Mutations in a helical minibinder against an ImmA/IrrE family metallo-endopeptidase

The site considered here poses a mixed chemical problem. Greasy side chains, including an aromatic ring and a proline, lie among acids and bases of both signs. A binder therefore has to bury nonpolar surface against the strands and loops while placing charges of the right sign beside the charged groups, and a side chain that suits one spot may be wrong a helical turn away. The target is an ImmA/IrrE family metallo-endopeptidase, possibly a single domain of it, and the binder is a minibinder of 63 residues. The structures and the binding outcomes described here were all computed; none was measured.

Target sequence: MNVKTLVETYKTANPFTLADNLGIEYHYVDFPDKLKGRIVVDDEEPIILLNESIKETPMKYFVMGHELKHALDHSDLLGYYSLCYGGKGKLEREANDFAEELMYYFQKEIA

Starting design: NKKEEEEKRKFYIYALALLDILRENMRNGEPVTDVEVSVEGLTDEQKEQFKEMFEEMLRKEQQ

Here is the predicted structure of the unmutated complex.
């Protein structure tokens, strides 16, 4: 689902509100790596994990938008053996592009 | 009680995060030291739960 459709459907570009509307679980976790967000699967459902380090920063909105793309369109691919090995860069670019566009709408919404 | 179950859920989510990092680092041949340090900080009960979750993860990946 593209950014424009999501924003028009749910009347917001706030990625936390979008996750709530879409029924996607998310948590802040103090996990030990450089990445500020991760996706995990529990009972075949995606869960968005945000690093506690970004909770009090505006960075959380971009990171949430990035992970939201993974939860919507990439969660069933994360477990693929051969495809995940070679495809990670493309999926990350897609998630970054999605987050950038979403933040464009979100910045206008909160201005 | 609900508070105890919420705390169990929070640890479960944290354990999932550690396992995902561990799996990724093992696949890439990267050090797992940061995960090991995090696990060393857990209670004995939490360490046992983490071990059980890790073993289950390994079993599922071999299917």
């Amino acid at each position: 689902m593209n950014v424009k459709t999501l924003v028009e459907t749910y009347k917001t570009a706030n990625p936390f509100t979008l996750a709530d509307n879409l029924g996607i679980e998310y948590h802040y976790v103090d996990f030990p790596d450089k990445l500020k967000g991760r996706i995990v699967v529990d009972d075949e459902e995606p869960i968005i994990l945000l690093n506690e380090s970004i909770k009090e920063t505006p960075m959380k909105y971009f990171v949430m938008g990035h992970e939201l793309k993974h939860a919507l369109d990439h969660s069933d691919l994360l477990g693929y053996y051969s495809l995940c090995y070679g495809g990670k860069g493309k999926l990350e670019r897609e998630a970054n592009d999605f987050a950038e566009e979403l933040m464009y709408y979100f910045q206008k919404e909160i201005a | 009680n609900k508070k105890e179950e919420e705390e169990k859920r929070k640890f479960y989510i944290y354990a999932l995060a550690l396992l995902d990092i561990l799996r990724e680092n093992m696949r890439n041949g990267e050090p797992v030291t940061d995960v090991e340090v995090s696990v060393e900080g857990l209670t004995d009960e939490q360490k046992e739960q983490f071990k059980e979750m890790f073993e289950e993860m390994l079993r599922k990946e071999q299917q």

On the target, the nonpolar part of the site includes Val29, Val40, Ile47 and Leu49 on strands, with Phe31, Pro32 and Leu35 on loops. Around them sit the acids Glu25, Asp30 and Asp42, the bases Arg38 and Lys88, and the ring of His27. In the starting model, helix 1 of the binder supplied most of the contacts. Its Arg9 formed salt bridges with target Glu25 and Asp42, its Asp20 paired with Arg38, and its Glu24 paired with both Arg38 and Lys88. Between these charges, binder Ile13, Leu16, Ala17, Leu18 and Ile21 lay against the nonpolar surface. Helix 2 contributed chiefly Asp34, which rested on target Pro32.

The first mutant, A17S/E24M, changed two positions on helix 1 of the starting design. Ala17 had been in contact with target Phe31, and Glu24 had held its salt bridges with Arg38 and Lys88. The double mutant ranked worse in predicted binding, so the starting design remained the running best. Ser17 still lay against Phe31, but Met24 made only slight contact with Asp33, Arg38 and Ser82. Loss of the negative charge beside two bases probably contributed, though the pair of mutations leaves the share of each unresolved.

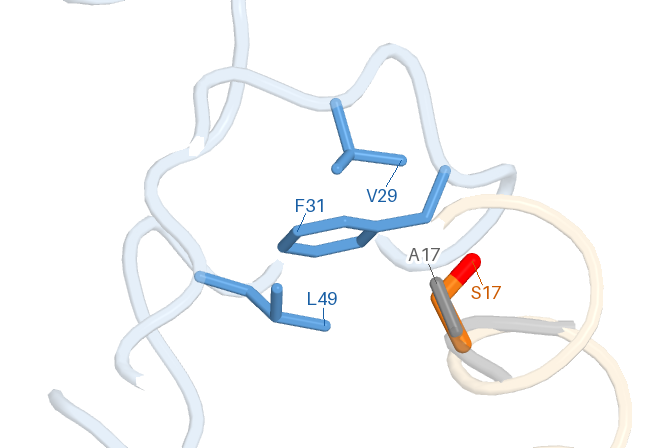
Close-up of A17S, with the old side chain in gray, the new one in orange and target residues Val29, Phe31 and Leu49 in blue. The close-ups each come from a single predicted structure, whose polar contacts are dashed; the description keeps to bonds found in a majority of the models.

S38V/G41K moved to helix 2. Ser38 had only brushed target Pro32, and Gly41 had no steady contact with the target. The modelled interface improved, and the double mutant became the running best. Val38 now lay firmly against Pro32, while Lys41 formed a salt bridge with Asp30. The binder also shifted in its pose: Lys10 came to rest on His27, Ile13 reached Leu49 but left His27, Tyr14 hydrogen-bonded to the backbone of Asp30, and Tyr12 lost its contacts with Asp42. A nonpolar side chain near proline and a positive one near an acid both make chemical sense, but the two mutations were not separated.

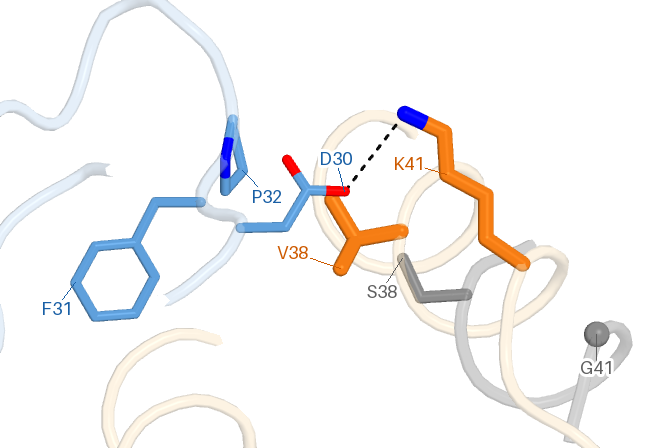
Close-up of S38V/G41K with target residues Asp30, Phe31 and Pro32.

The next mutant, R9Y/D34K, altered one residue on each helix. Arg9 on helix 1 had bridged target Glu25 and Asp42; Asp34 on helix 2 had rested on Pro32. Predicted affinity decreased, and the running best was kept. Tyr9 hydrogen-bonded to Glu25 and lay against both Glu25 and His27, and Lys34 retained the contact with Pro32. The pose moved again, with Tyr12 regaining Asp42 and Ile13 regaining His27, while Ile13 gave up Ile47 and Leu49 and Lys10 left His27. Replacing a positive charge between two acids with a neutral ring is a plausible cost, but D34K could equally have contributed.

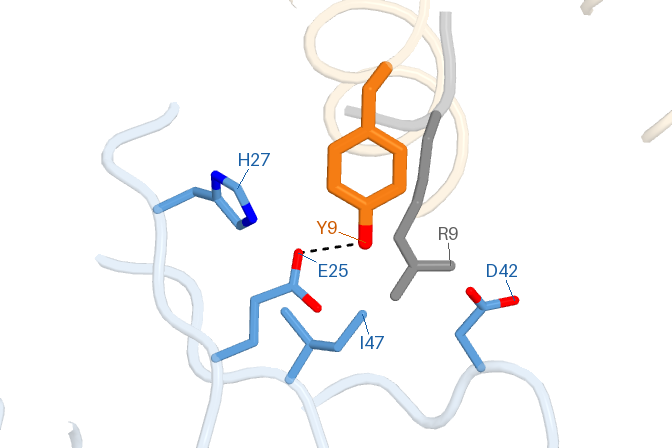
Close-up of R9Y with target residues Glu25, His27, Asp42 and Ile47.

E4T lay near the start of helix 1, where Glu4 had no steady contact with the target. The mutant ranked about level with the running best, which was not replaced. Thr4 made no steady contact either, so a near-neutral result is what one would expect from a position outside the modelled interface.

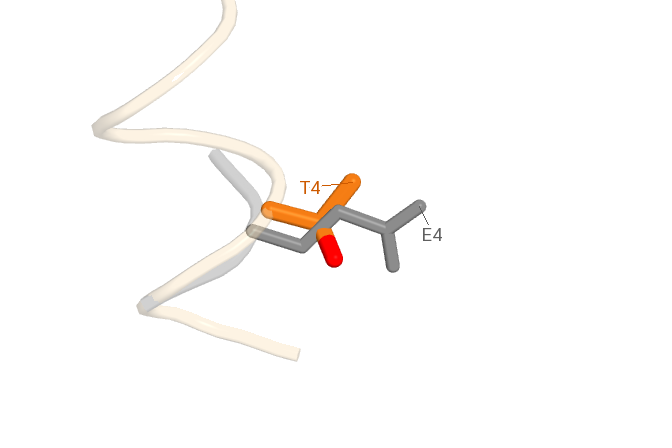
Close-up of E4T, with no target residue near enough to be drawn.

D34G returned to helix 2, this time alone. Asp34 had been resting on target Pro32. The mutant ranked worse, and Asp34 stayed in the running best. Gly34 kept only a faint contact with Pro32. Because glycine has no side chain, the simplest inference is that the interface lost surface that had been covering the proline.

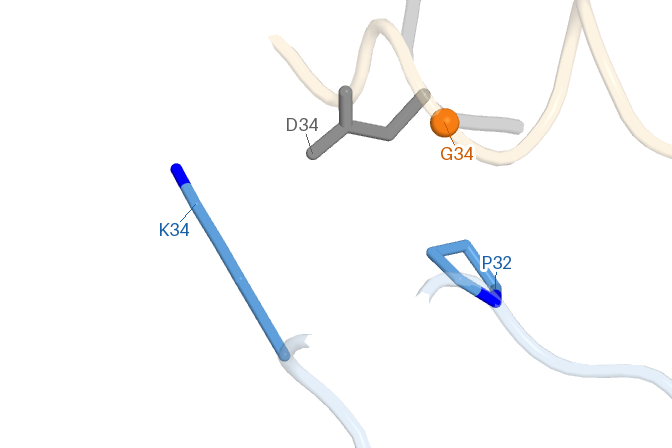
Close-up of D34G with target residues Pro32 and Lys34.

K10L changed a helix 1 residue that was lying against target His27. Predicted affinity increased, and K10L was carried forward as the new running best. Leu10 remained on His27, so the contact changed in character rather than in partner. Elsewhere, Val38 extended its packing to Asp30 and Phe31, while Arg9 lost its salt bridge with Asp42 and kept the one with Glu25. An uncharged, greasy side chain is probably the better neighbor for the histidine ring, although the changes farther away may also have mattered.

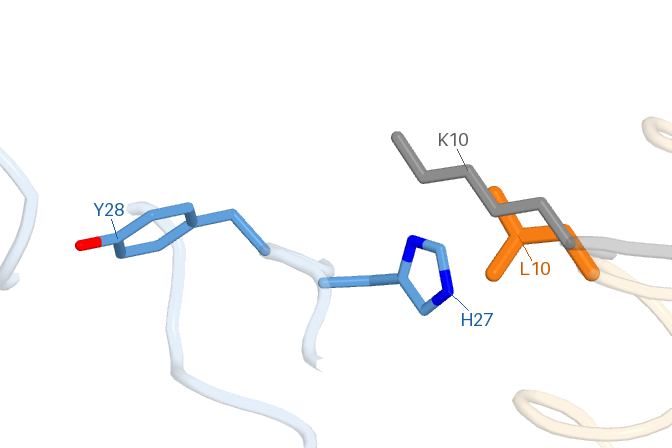
Close-up of K10L with target residues His27 and Tyr28.

D20S came next on helix 1. In the model of the running best at this stage, Asp20 made only light contact with target Arg38. The mutant ranked about the same and was not carried forward. Ser20 formed hydrogen bonds to Arg38 through both its side chain and its backbone, while Val38 lost its packing on Phe31. The small, polar serine apparently offered Arg38 an adequate substitute for the acid.

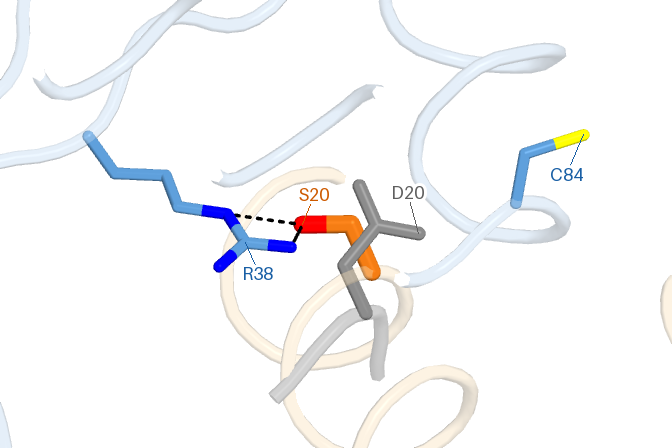
Close-up of D20S with target residues Arg38 and Cys84.

E24A tested helix 1 where Glu24 formed salt bridges with both Arg38 and Lys88 of the target. The modelled interface deteriorated, and Glu24 was retained. Ala24 had no steady contact with the target. The likely reason is direct: a small, neutral side chain cannot pair with either base.

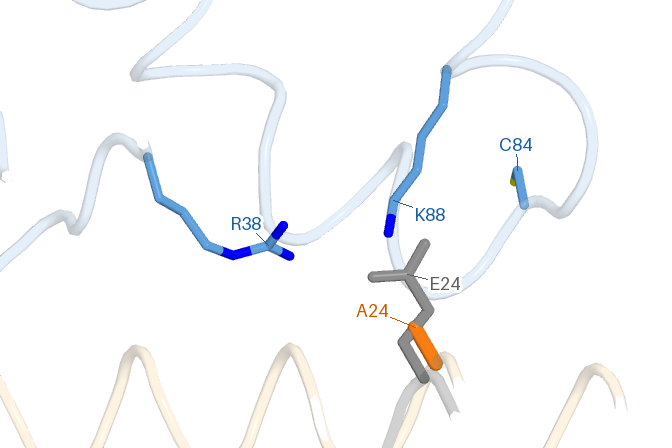
Close-up of E24A with target residues Arg38, Cys84 and Lys88.

E24Y placed a large aromatic side chain at the same position, again in exchange for the glutamate paired with Arg38 and Lys88. This mutant also ranked worse than the running best, which was unchanged. Despite its size, Tyr24 found no steady contact with the target. Bulk and a ring did not make up for the missing negative charge.

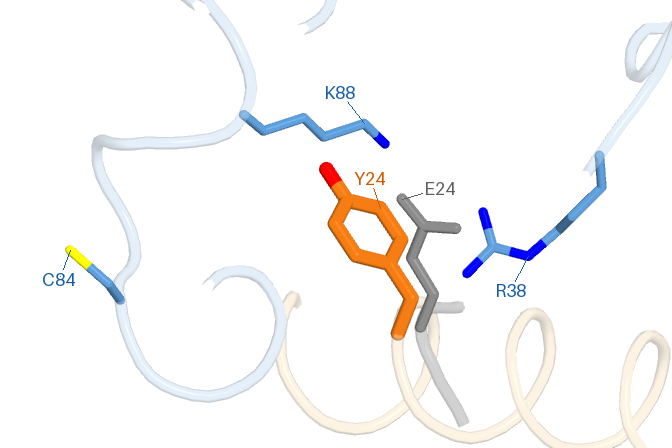
Close-up of E24Y with target residues Arg38, Cys84 and Lys88.

L10E went back to the helix 1 residue lying against target His27, exchanging leucine for an acid. Predicted affinity decreased, and Leu10 was kept. Glu10 still lay against His27, and Arg9 recovered its salt bridge with Asp42, but Leu16 lost its packing on Val40 and Val38 lost Asp30 and Phe31. Together with the earlier lysine-to-leucine change, this suggests that a nonpolar side chain suits the position better than a charged one of either sign.

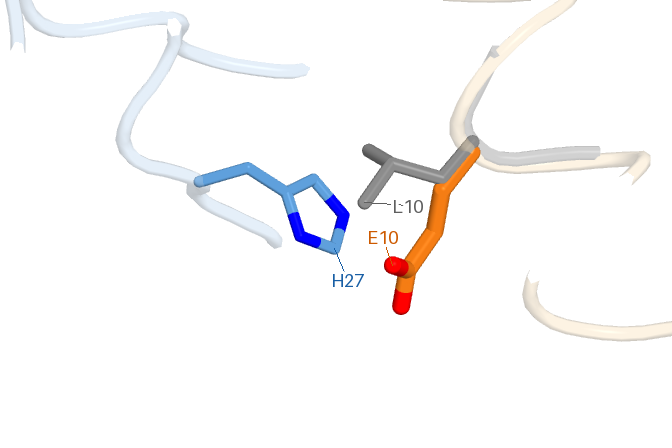
Close-up of L10E with target residue His27.

E24M examined methionine by itself at the position where Glu24 bridged Arg38 and Lys88. The mutant ranked worse, so the glutamate again stayed. Met24 packed on target Ser82 instead, without any salt bridge. A flexible, greasy side chain gained some contact here, but probably not enough to offset the lost charge pairing with two bases.

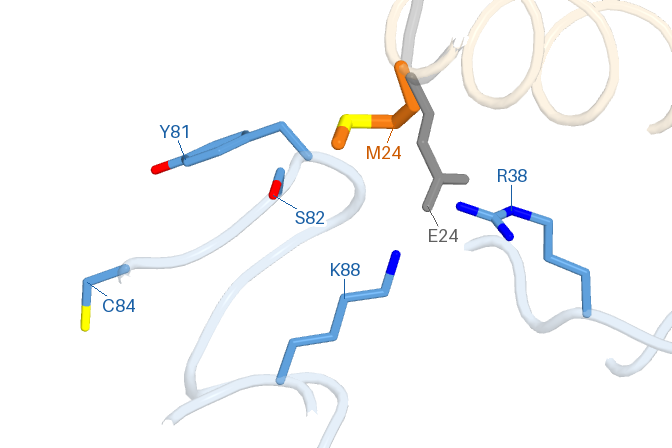
Close-up of E24M with target residues Arg38, Tyr81, Ser82, Cys84 and Lys88.

L16Y enlarged a helix 1 side chain that had been packing on target Val40. Its predicted binding was essentially level with that of the running best, and the mutation was not adopted. Tyr16 packed on Val40 as well, and Arg9 regained its salt bridge with Asp42. Both side chains evidently provide enough nonpolar surface for the valine.

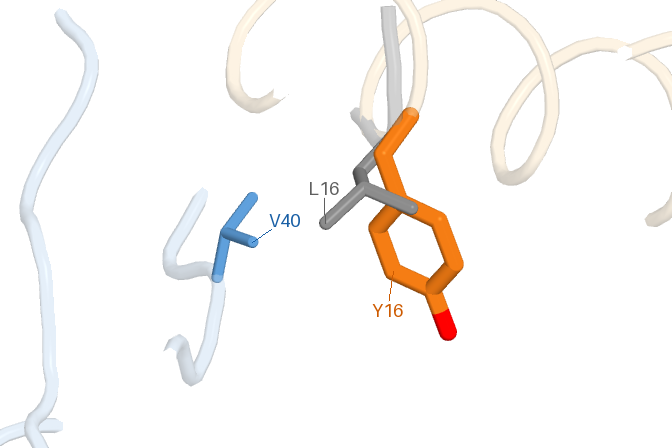
Close-up of L16Y with target residue Val40.

A17G removed the methyl group with which Ala17, in the middle of helix 1, had touched target Phe31. The mutant ranked better and became the new running best. Yet Gly17 made only slight contact with Phe31, Val40 and Leu49, and Val38 lost its packing on Phe31. The listed contacts do not explain the gain. Closer approach around a smaller residue is possible, but remains a guess.

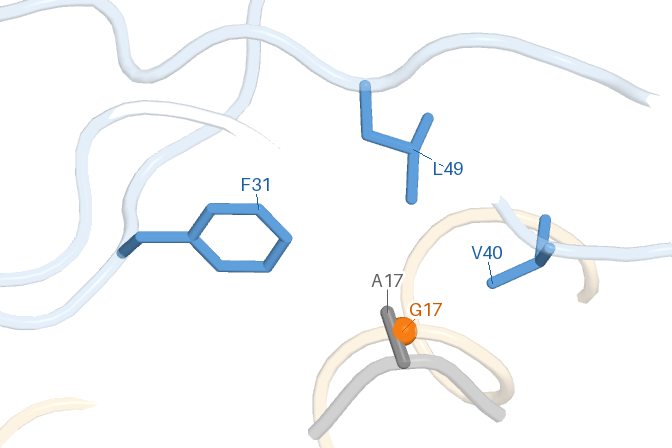
Close-up of A17G with target residues Phe31, Val40 and Leu49.

L19A shortened a helix 1 residue that had no steady contact with the target. The result was about even, and the running best stood. Ala19 made no steady contact either. Leu16 lost its packing on Val40 in this model, a change that was not accompanied by a clear shift in predicted affinity.

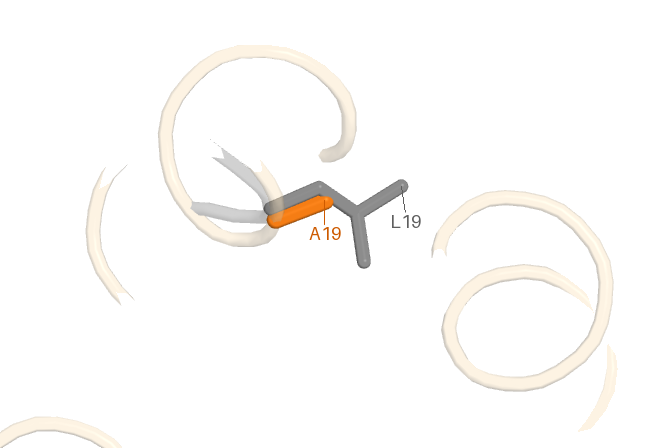
Close-up of L19A, with no target residue near enough to be drawn.

L18E put an acid on helix 1 in place of a leucine that packed on target Phe31. The mutant ranked far worse, and Leu18 was retained. The prediction no longer settled on a trustworthy placement of the binder, so no new contacts can be read from it. Exchanging a greasy side chain for a charged one beside an aromatic ring is the likely source of the trouble.

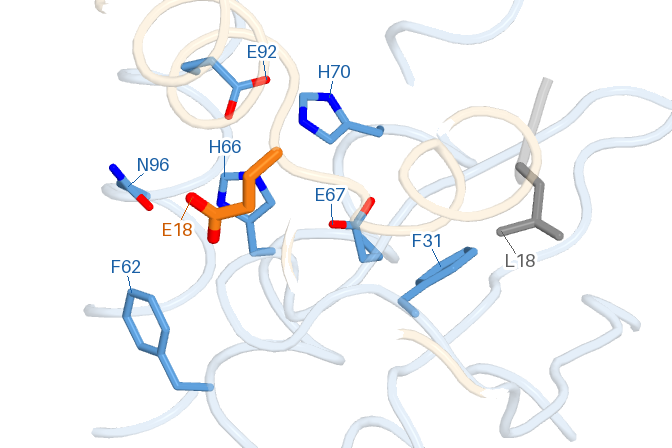
Close-up of L18E, laid onto the earlier design's pose, with target residues Phe31, Phe62, His66, Glu67, His70, Glu92 and Asn96.

D20S/I21V changed two neighbors on helix 1. Asp20 now formed a salt bridge with target Arg38, and Ile21 packed on Phe31, Leu35 and Arg38. The double mutant ranked about the same as the running best and did not replace it. Ser20 made side-chain and backbone hydrogen bonds to Arg38, while Val21 kept Leu35 and Arg38 but lost Phe31. Valine is slightly smaller than isoleucine, which fits the reduced contact; since the mutations were joined, a small effect of one could be hidden by the other.

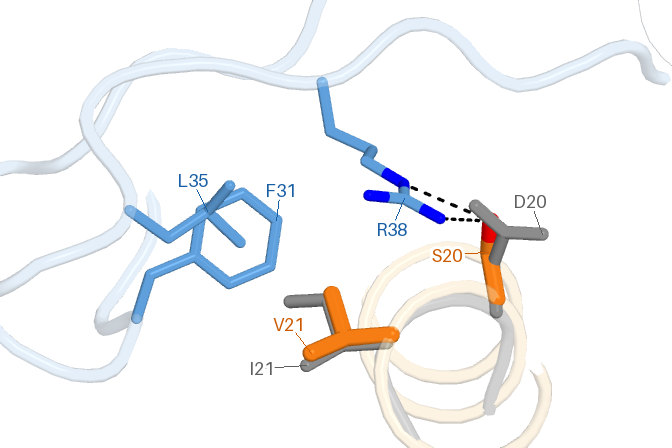
Close-up of D20S/I21V with target residues Phe31, Leu35 and Arg38.

The overall best was therefore the design that gained A17G, which also carries S38V, G41K and K10L. It ranked far better than the starting design in predicted binding, and its modelled interface is a confident one.

Final design: NKKEEEEKRLFYIYALGLLDILRENMRNGEPVTDVEVVVEKLTDEQKEQFKEMFEEMLRKEQQ

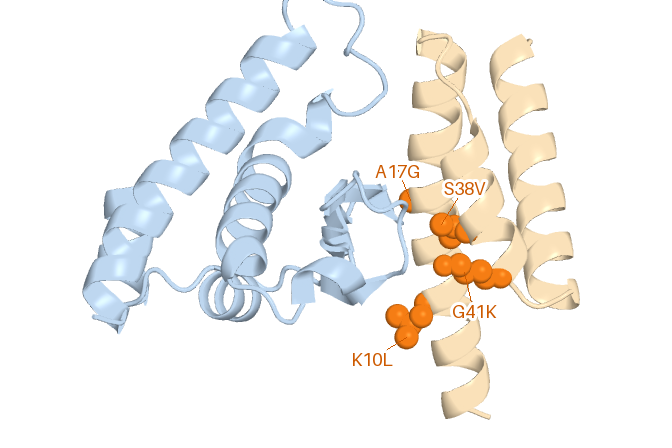
The whole final complex, with the target in pale blue, the binder in pale orange and the side chains that differ from the start as orange spheres.

For this target, the predictions favor a helix 1 that alternates greasy and charged contacts. The clearest charge requirement is at position 24, where glutamate faces target Arg38 and Lys88; alanine, tyrosine and methionine each ranked worse there. Position 18 calls for a nonpolar side chain against Phe31, and an acid there should be avoided. Position 10, beside His27, favors leucine over either lysine or glutamate. At position 17 glycine was preferred to alanine, for reasons the contacts leave open, and serine was never judged alone.

Other positions appear more forgiving. Leucine and tyrosine served about equally at 16 against Val40, as did aspartate and serine at 20 near Arg38. Valine at 21 was tolerated, though only alongside D20S. On helix 2, aspartate at 34 is favored over glycine for covering Pro32, while lysine there remains unresolved. Valine at 38, near Pro32, and lysine at 41, paired with Asp30, are favored as a pair. Arginine at 9 suits the acidic Glu25, but its replacement was tested only together with D34K, so that preference is tentative. In short, the predictions favor nonpolar side chains against Phe31, Pro32 and His27, an acid facing Arg38 and Lys88, and a base near Asp30; they disfavor charge buried against Phe31 and the loss of the glutamate at 24.